# Designing a minibinder against the strand edges of a galectin

An exposed β-strand poses a particular chemical problem: its backbone offers hydrogen bonds that water can also supply, so a partner must align with it while accommodating the neighbouring hydrophobic and charged side chains. The target here is a galectin from perching birds (Passeriformes). All structures and binding outcomes below are computed, and experiments could show something different.

Target sequence: MTPTIKKPKAQKDQREAARSMEGNIEILNLNMKPGNTLKVKGKISADTVGFSINLGCSSRDLALHFNPRFNESVIVCNSKCSDFWQTEHRDHHLPFFRGCTVKFFIEMLSDKFRVKLPDGHEVCFPNRHGYHNINYISIVGGLKIISFKMT

Starting binder, 64 residues: EEFKFKRDDGAYVYEYGGDFRVPLTVILWPPVANYRVRIPYDPEENDYEIFIEPKTEEELEEEE

The predicted pose of the binder on its target:
């Protein structure tokens, strides 16, 4: 009981943040292709543990899961196939700050995704499954989206 | 232009389909159902941007 209560406070904050952030936004039929860049503008919640932006063809099949985590000071990237997560890539350069409005870019290339972070650093992640187009985007967690623009 | 409706599972669906064969669709799930979607077309840029904005108190009351 007692360890669970202390552990639940940390887990409770994480679960409460996830539950308050699981007001999911889904975008269908966007048809993002190699050469396209998605501009993301939003405000990071002051009390979040993180957020994710998910690109693929469904919630079960993701070409890119882009997941800044504040409690771990890391950006986690992964892919998902038939609802199974694959191998994580981790980047410990985290130029996102809770409580701030941010603008960043996700560029799709034929062989990879390139995420340009607010400070100009880039995170690259391979197009493991050879997606020719991205039709599905979801946003989960403590990023309150202001706008999306694809160019 | 924009089409919206509320599904039985509580999600709000916005469709922008005037110029598309398959409509661009934005789905807002609770608790973000208190937001609305605006997709203004910019003819000078020949593109659009998807905005997600808080609903007004009046808009929330009308949906009850």
């Amino acid at each position: 009981m007692t360890p669970t209560i202390k552990k639940p406070k940390a887990q409770k904050d994480q679960r409460e943040a996830a539950r308050s952030m699981e007001g999911n936004i889904e975008i269908l039929n966007l048809n993002m292709k190699p050469g396209n860049t998605l501009k993301v503008k939003g405000k990071i919640s002051a009390d979040t543990v993180g957020f994710s932006i998910n690109l693929g063809c469904s919630s079960r099949d993701l070409a890119l899961h882009f997941n800044p985590r504040f409690n771990e000071s890391v950006i986690v990237c992964n892919s998902k196939c038939s609802d199974f997560w694959q191998t994580e890539h981790r980047d410990h350069h985290l130029p996102f700050f809770r409580g701030c409005t941010v603008k960043f870019f996700i560029e799709m290339l034929s062989d990879k995704f390139r995420v340009k972070l607010p400070d100009g650093h880039e995170v690259c992640f391979p197009n493991r499954h050879g997606y020719h187009n991205i039709n599905y985007i979801s946003i989960v967690g403590g990023l309150k989206i202001i706008s999306f623009k694809m160019t | 232009e924009e089409f919206k409706f509320k599904r039985d599972d509580g999600a709000y669906v916005y469709e922008y389909g005037g110029d598309f064969r398959v409509p661009l669709t934005v789905i807002l799930w609770p608790p973000v159902a208190n937001y609305r979607v605006r997709i203004p077309y910019d003819p000078e840029e020949n593109d659009y941007e998807i905005f997600i904005e808080p609903k007004t108190e009046e808009e929330l009351e009308e949906e009850e």

Binder strand 24–28 and its flanking loops run along target residues 23–30, while binder residues 49–52 lie beside target residues 145–149. Each candidate is made from the parent, the best design so far. Substitutions are always in the binder.

## Candidate 1

The substitutions are T to I at position 25, A to P at 33, D to S at 47 and F to Y at 51. Binder T25 pairs with target L28, D47 forms a salt bridge with target K149, and F51 touches target S147; A33 has no steady partner.

Predicted binding is equivalent, and the parent stays. Positions 25 and 51 keep their contacts. Binder E45 takes over the salt bridge, which may offset its loss at 47.

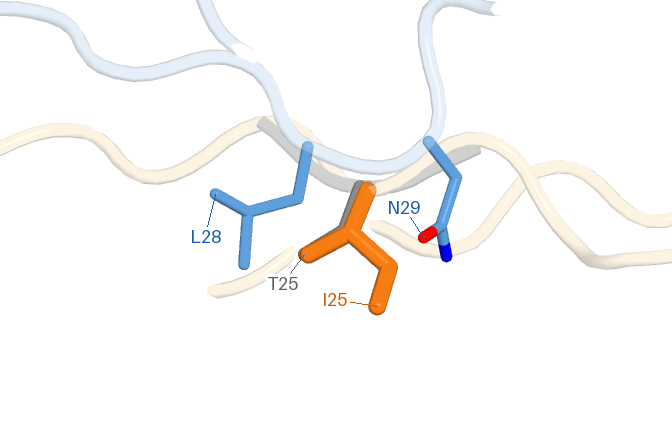
T to I at position 25 near target L28 and N29, with the old side chain gray, the new one orange and target residues blue. Dashes in these pictures mark polar contacts in a single prediction; the text counts only contacts that most of the models share.

## Candidate 2

T to V at position 25 replaces a hydroxyl with a methyl beside target L28.

There is reason to expect that binding is neither stronger nor weaker, so the parent stays. Valine keeps the backbone pairing and packing, suggesting that the hydroxyl contributes little.

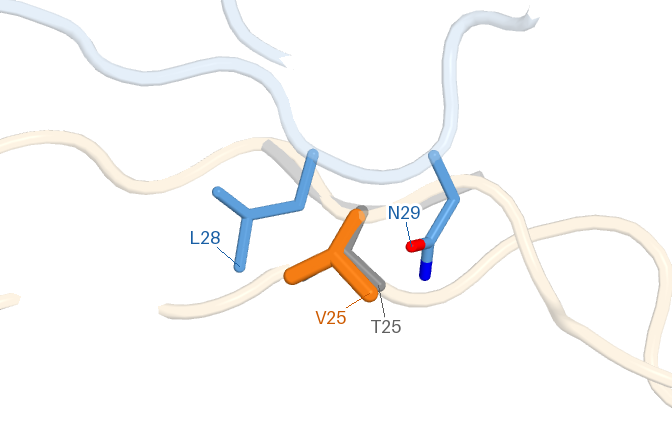
T to V at position 25, with target L28 and N29.

## Candidate 3

This candidate combines L to V at position 24, V to Y at 26, P to Y at 30 and V to E at 32. Positions 24, 26 and 32 rest against target L30, I27 and G23 respectively, while binder P30 grazes target residues 22–24.

One would expect this variant to bind far more weakly than the parent. No reliable bound structure emerges, so contacts cannot identify the cause.

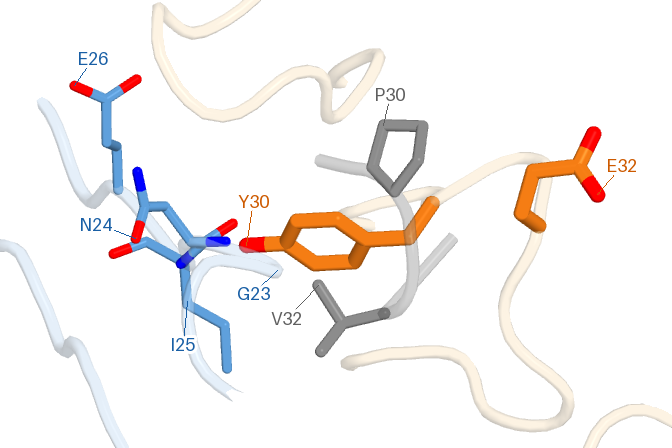
V to E at position 32 and P to Y at 30, overlaid on the parent's pose beside target G23 to E26.

## Candidate 4

W to H at position 29 alters a loop residue that pairs with the backbone of target N24 and hydrogen-bonds to target E26.

The substitution is predicted to render the binder more potent at binding, and it is carried forward. Histidine keeps both interactions, adds a hydrogen bond to the backbone of target G23, and nestles against target G23 and E26. Its smaller polar ring probably fits this corner better than the bulky indole.

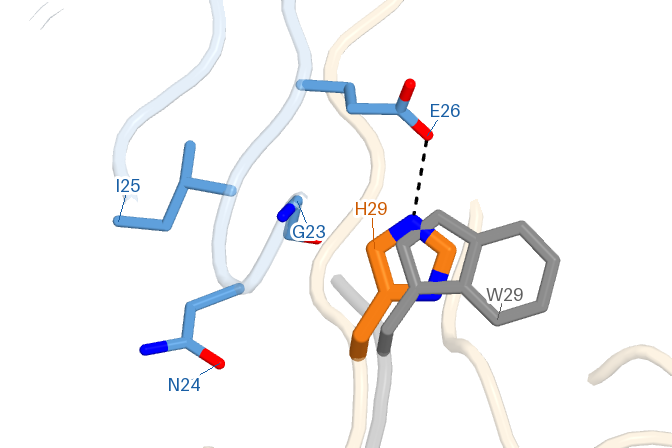
W to H at position 29, with target G23 to E26.

## Candidate 5

L to V at position 28 shortens a side chain that lies against target I25.

With valine, the binder is expected to bind less avidly than the parent. The new residue only brushes target N24, and binder H29 loses its packing against target G23. Valine is probably too short to reach target I25.

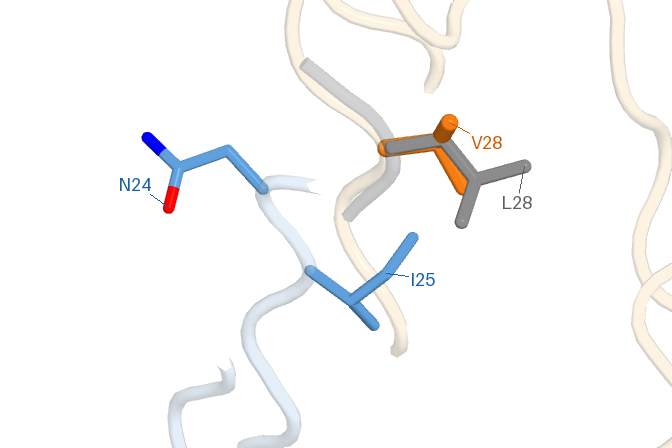
L to V at position 28, with target N24 and I25.

## Candidate 6

The substitutions are L to I at position 28, H to N at 29, P to A at 31 and I to V at 52. Binder L28 and I52 both touch target I25, H29 engages target G23, N24 and E26, and binder P31 skims target N24.

If these are introduced, binding is predicted to weaken. Binder I28 still reaches target I25, but V52 does not, and binder N29 lacks the contacts with target E26. Either loss could contribute.

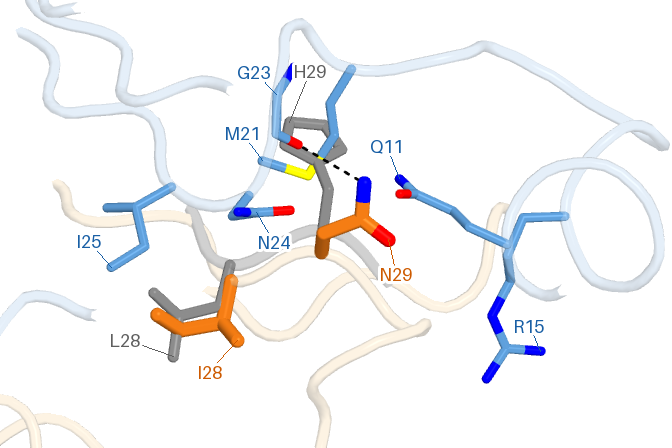
H to N at position 29 and L to I at 28 near target M21, G23, N24 and I25, with the parent overlaid on the new pose.

## Candidate 7

Here I to V at position 27 joins L to K at 28, Y to F at 48 and E to D at 49. Positions 27 and 28 contact target I25, E26 and L28; positions 48 and 49 contact target S147, K149 and M150.

Against the parent, predicted binding is far worse, with no dependable pose. Placing lysine's charge beside hydrophobic target I25 is one possible cause, but it is not tested alone.

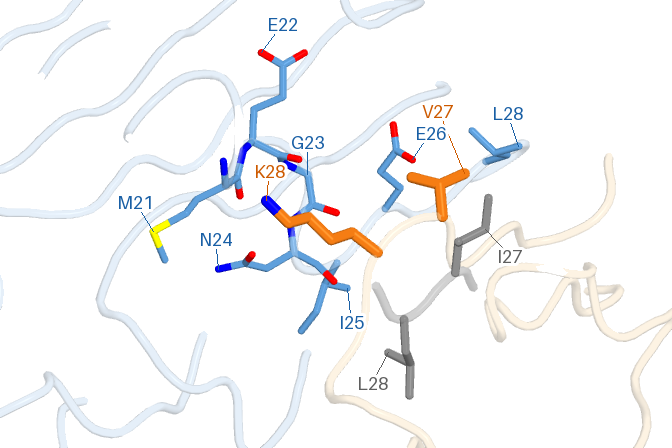
I to V at position 27 and L to K at 28, overlaid on the parent's pose near target I25, E26 and L28.

## Candidate 8

H to E at position 29 accompanies E to Q at 49. The old residues hydrogen-bond to target E26 and S147 respectively.

There is reason to expect much weaker binding. Binder E29 brings a negative charge close to target E26, while Q49 leaves target S147 and K149. The pose shifts, and binder Y48 loses its backbone pairing with target M150. Repulsion is a plausible cause, though both substitutions may matter.

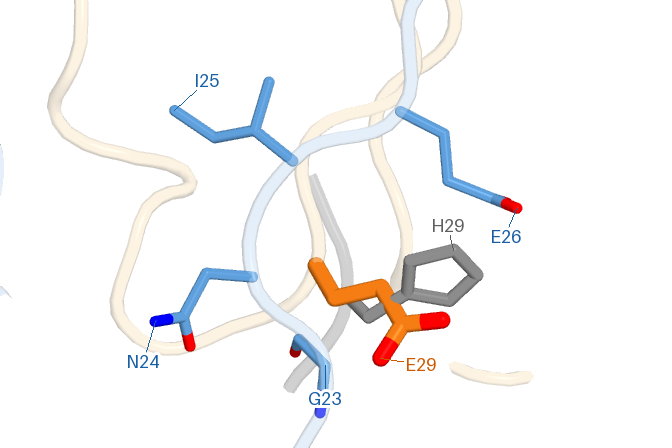
H to E at position 29, with target G23 to E26.

## Candidate 9

The substitutions are L to S at position 28, which touches target I25, and I to L at 50, which pairs with the backbone of target F148.

One would expect this variant to bind far more weakly than the parent. It cannot be placed reliably. Losing hydrophobic reach at 28 would agree with candidate 5, although position 50 may contribute.

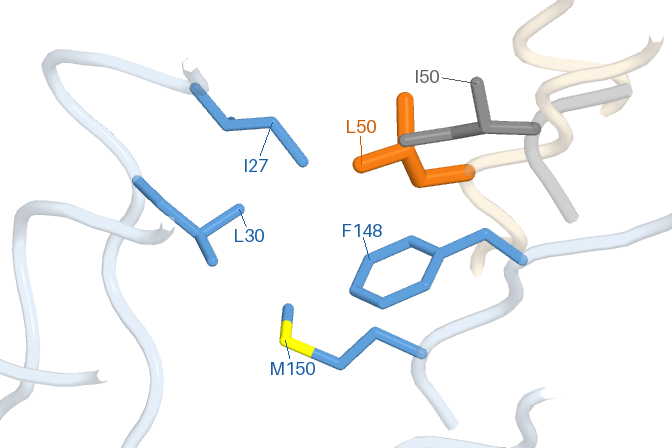
I to L at position 50, with target I27, L30, F148 and M150.

## Candidate 10

I to L at position 27 moves a branch in a side chain lying across target E26 and L28.

This is predicted to leave the binder less potent at binding. Leucine keeps the same partners, while binder D47 and Y48 lose packing against target T151 and M150. Isoleucine's preference for strands may matter, but the local contacts do not explain the result.

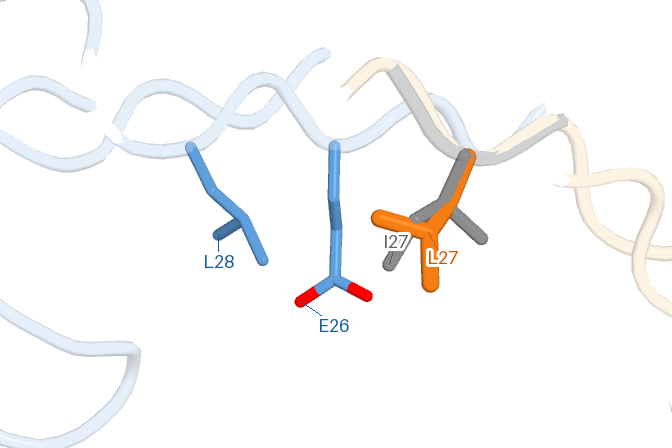
I to L at position 27, with target E26 and L28.

## Candidate 11

This candidate carries L to M at position 28, H to Y at 29, Y to F at 48 and I to T at 50. The old residues' target partners include I25, E26, M150 and F148 respectively.

With these, the binder may well bind less avidly, according to the prediction. The pose shifts, binder F48 lacks the backbone pairing with target M150, and binder E49 loses its hydrogen bond to target S147. No single substitution can be blamed.

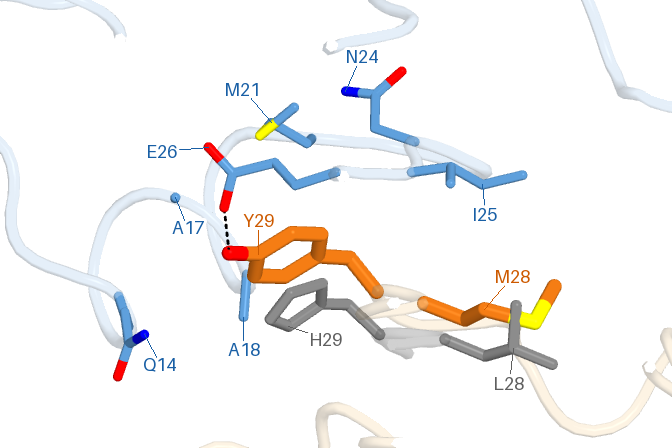
H to Y at position 29 and L to M at 28, with target M21, N24, I25 and E26.

## Candidate 12

E to V at position 49 replaces a residue that hydrogen-bonds to target S147 and lies against target K149.

If valine is introduced, binding is expected to weaken. It makes only glancing contact with target M150, and the binder shifts. This polar patch appears to suit glutamate's length and charge.

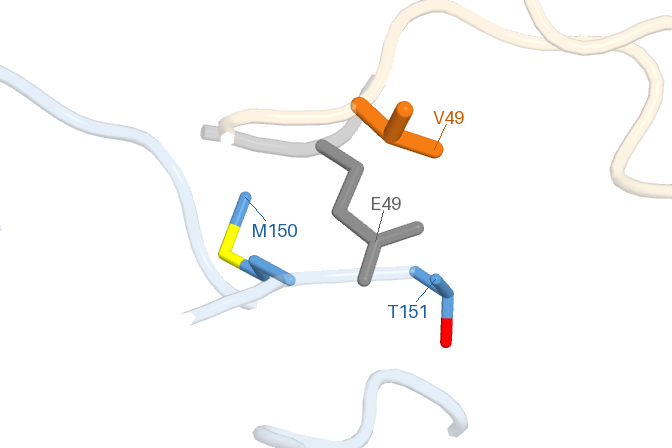
E to V at position 49 near target M150 and T151, with the parent overlaid on the new pose.

## Candidate 13

T to I at position 25 is combined with D to S at 47. In the parent, these positions touch target L28 and T151 respectively.

Predicted binding is better, and this becomes the parent. Both contacts persist, and binder E45 gains a salt bridge to target K149. Isoleucine may suit the hydrophobic target L28, but neither substitution is isolated. The same pair and bridge bring no gain in candidate 1, so the surrounding sequence seems to matter.

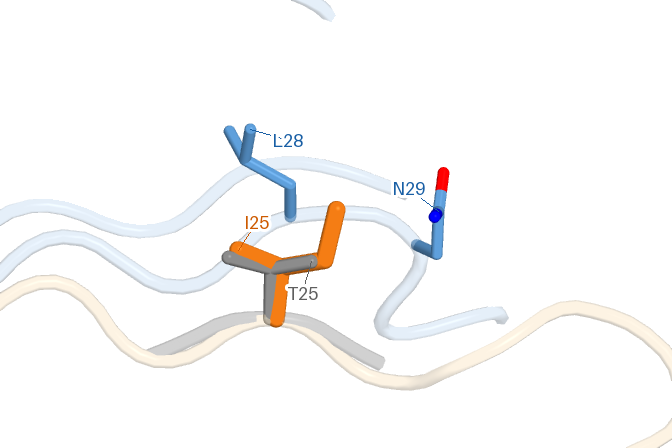
T to I at position 25, with target L28 and N29.

## Candidate 14

The substitutions are A to G at position 33, E to T at 45, N to H at 46 and E to Q at 64. Of these loop residues, only E45 has a steady contact, its salt bridge with target K149.

There is reason to expect stronger binding, and all four are carried forward. None of the new residues holds a target contact, although binder H29 gains packing against target E26. The bridge appears dispensable, and the contacts leave the gain largely unexplained.

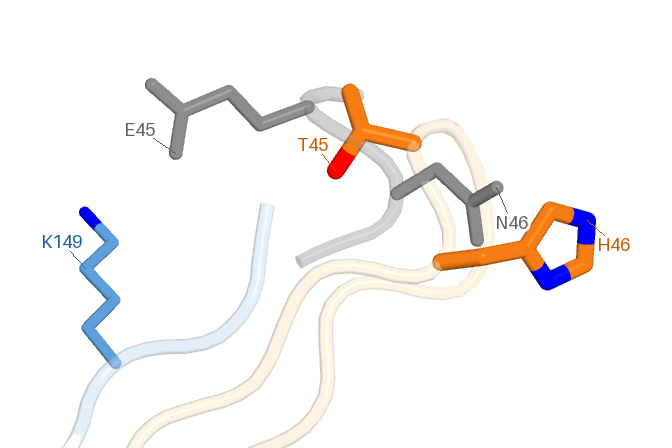
E to T at position 45 and N to H at 46, with target K149.

## Candidate 15

Here L to M at position 24 joins V to K at 26, Y to D at 48 and E to F at 49. Positions 24 and 26 adjoin target I27, position 48 hydrogen-bonds to target L30 and M150, and position 49 engages target S147 and K149.

One would expect far weaker binding than the parent's. No trustworthy pose is found. Both contact strands change sharply in chemistry, and either could be responsible.

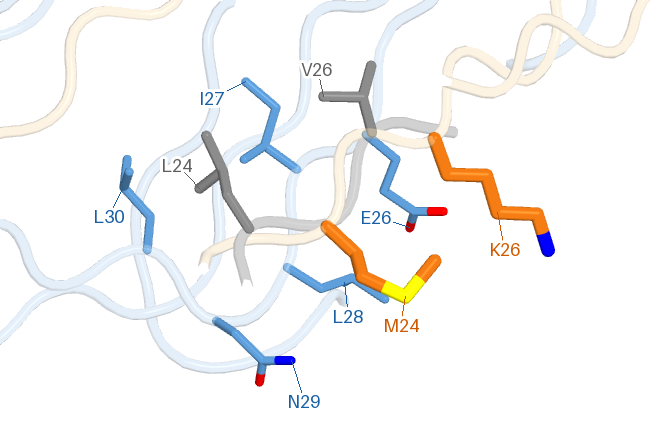
L to M at position 24 and V to K at 26, with target E26 to L30.

## Candidate 16

H to N at position 29 accompanies S to T at 47. The histidine lies against target N24 and E26, and the serine against target T151.

The pair is predicted to render the binder far less potent at binding. Binder N29 keeps the hydrogen bonds but not the ring's packing, and T47 still touches target T151. Binder Y48 also loses its hydrogen bond to target L30. Ring packing may matter, though the two substitutions cannot be separated.

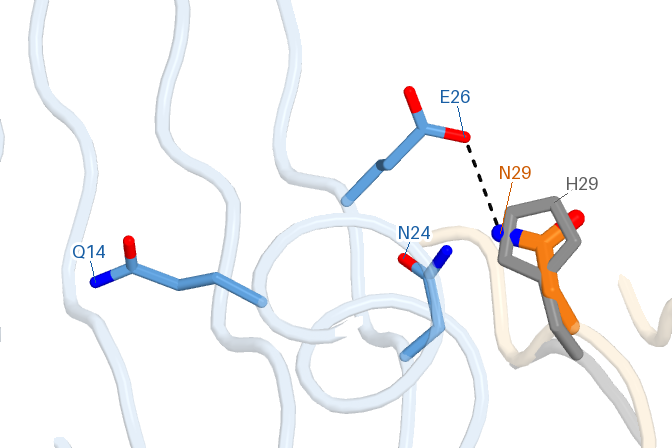
H to N at position 29, with target Q14, N24 and E26.

## What the target wants

The best design is candidate 14, which also carries the substitutions of candidates 4 and 13. Its predicted binding is far better than that of the start.

Final sequence: EEFKFKRDDGAYVYEYGGDFRVPLIVILHPPVGNYRVRIPYDPETHSYEIFIEPKTEEELEEEQ

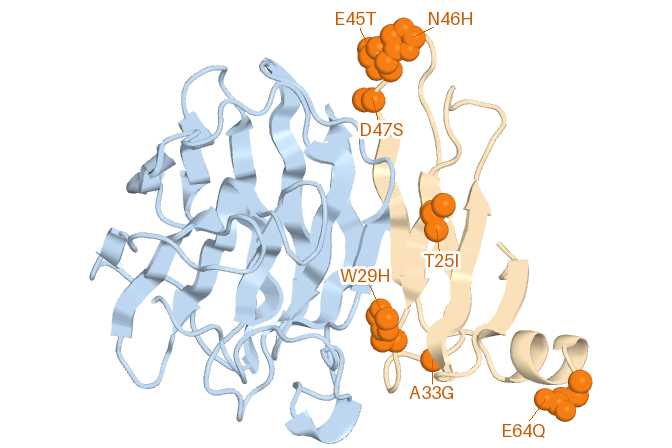
The final complex, with the target pale blue, the binder pale orange and side chains that differ from the start as orange spheres.

The predictions favor backbone pairing along two stretches: binder positions 25, 27 and 29 with target L28, E26 and N24, and binder positions 48, 50 and 52 with target M150, F148 and I146.

Single substitutions give the clearest side-chain preferences: isoleucine over leucine at 27, leucine's hydrophobic reach from 28 to target I25, histidine's compact polar ring at 29, and glutamate at 49 beside target S147 and K149. Position 25 accepts threonine, valine or isoleucine. Keeping binder Y48 and I52 is also favored, though only combined substitutions support this.

The predictions argue against valine at 28 or 49 and, less directly, against polar residues at 28 and glutamate or asparagine at 29.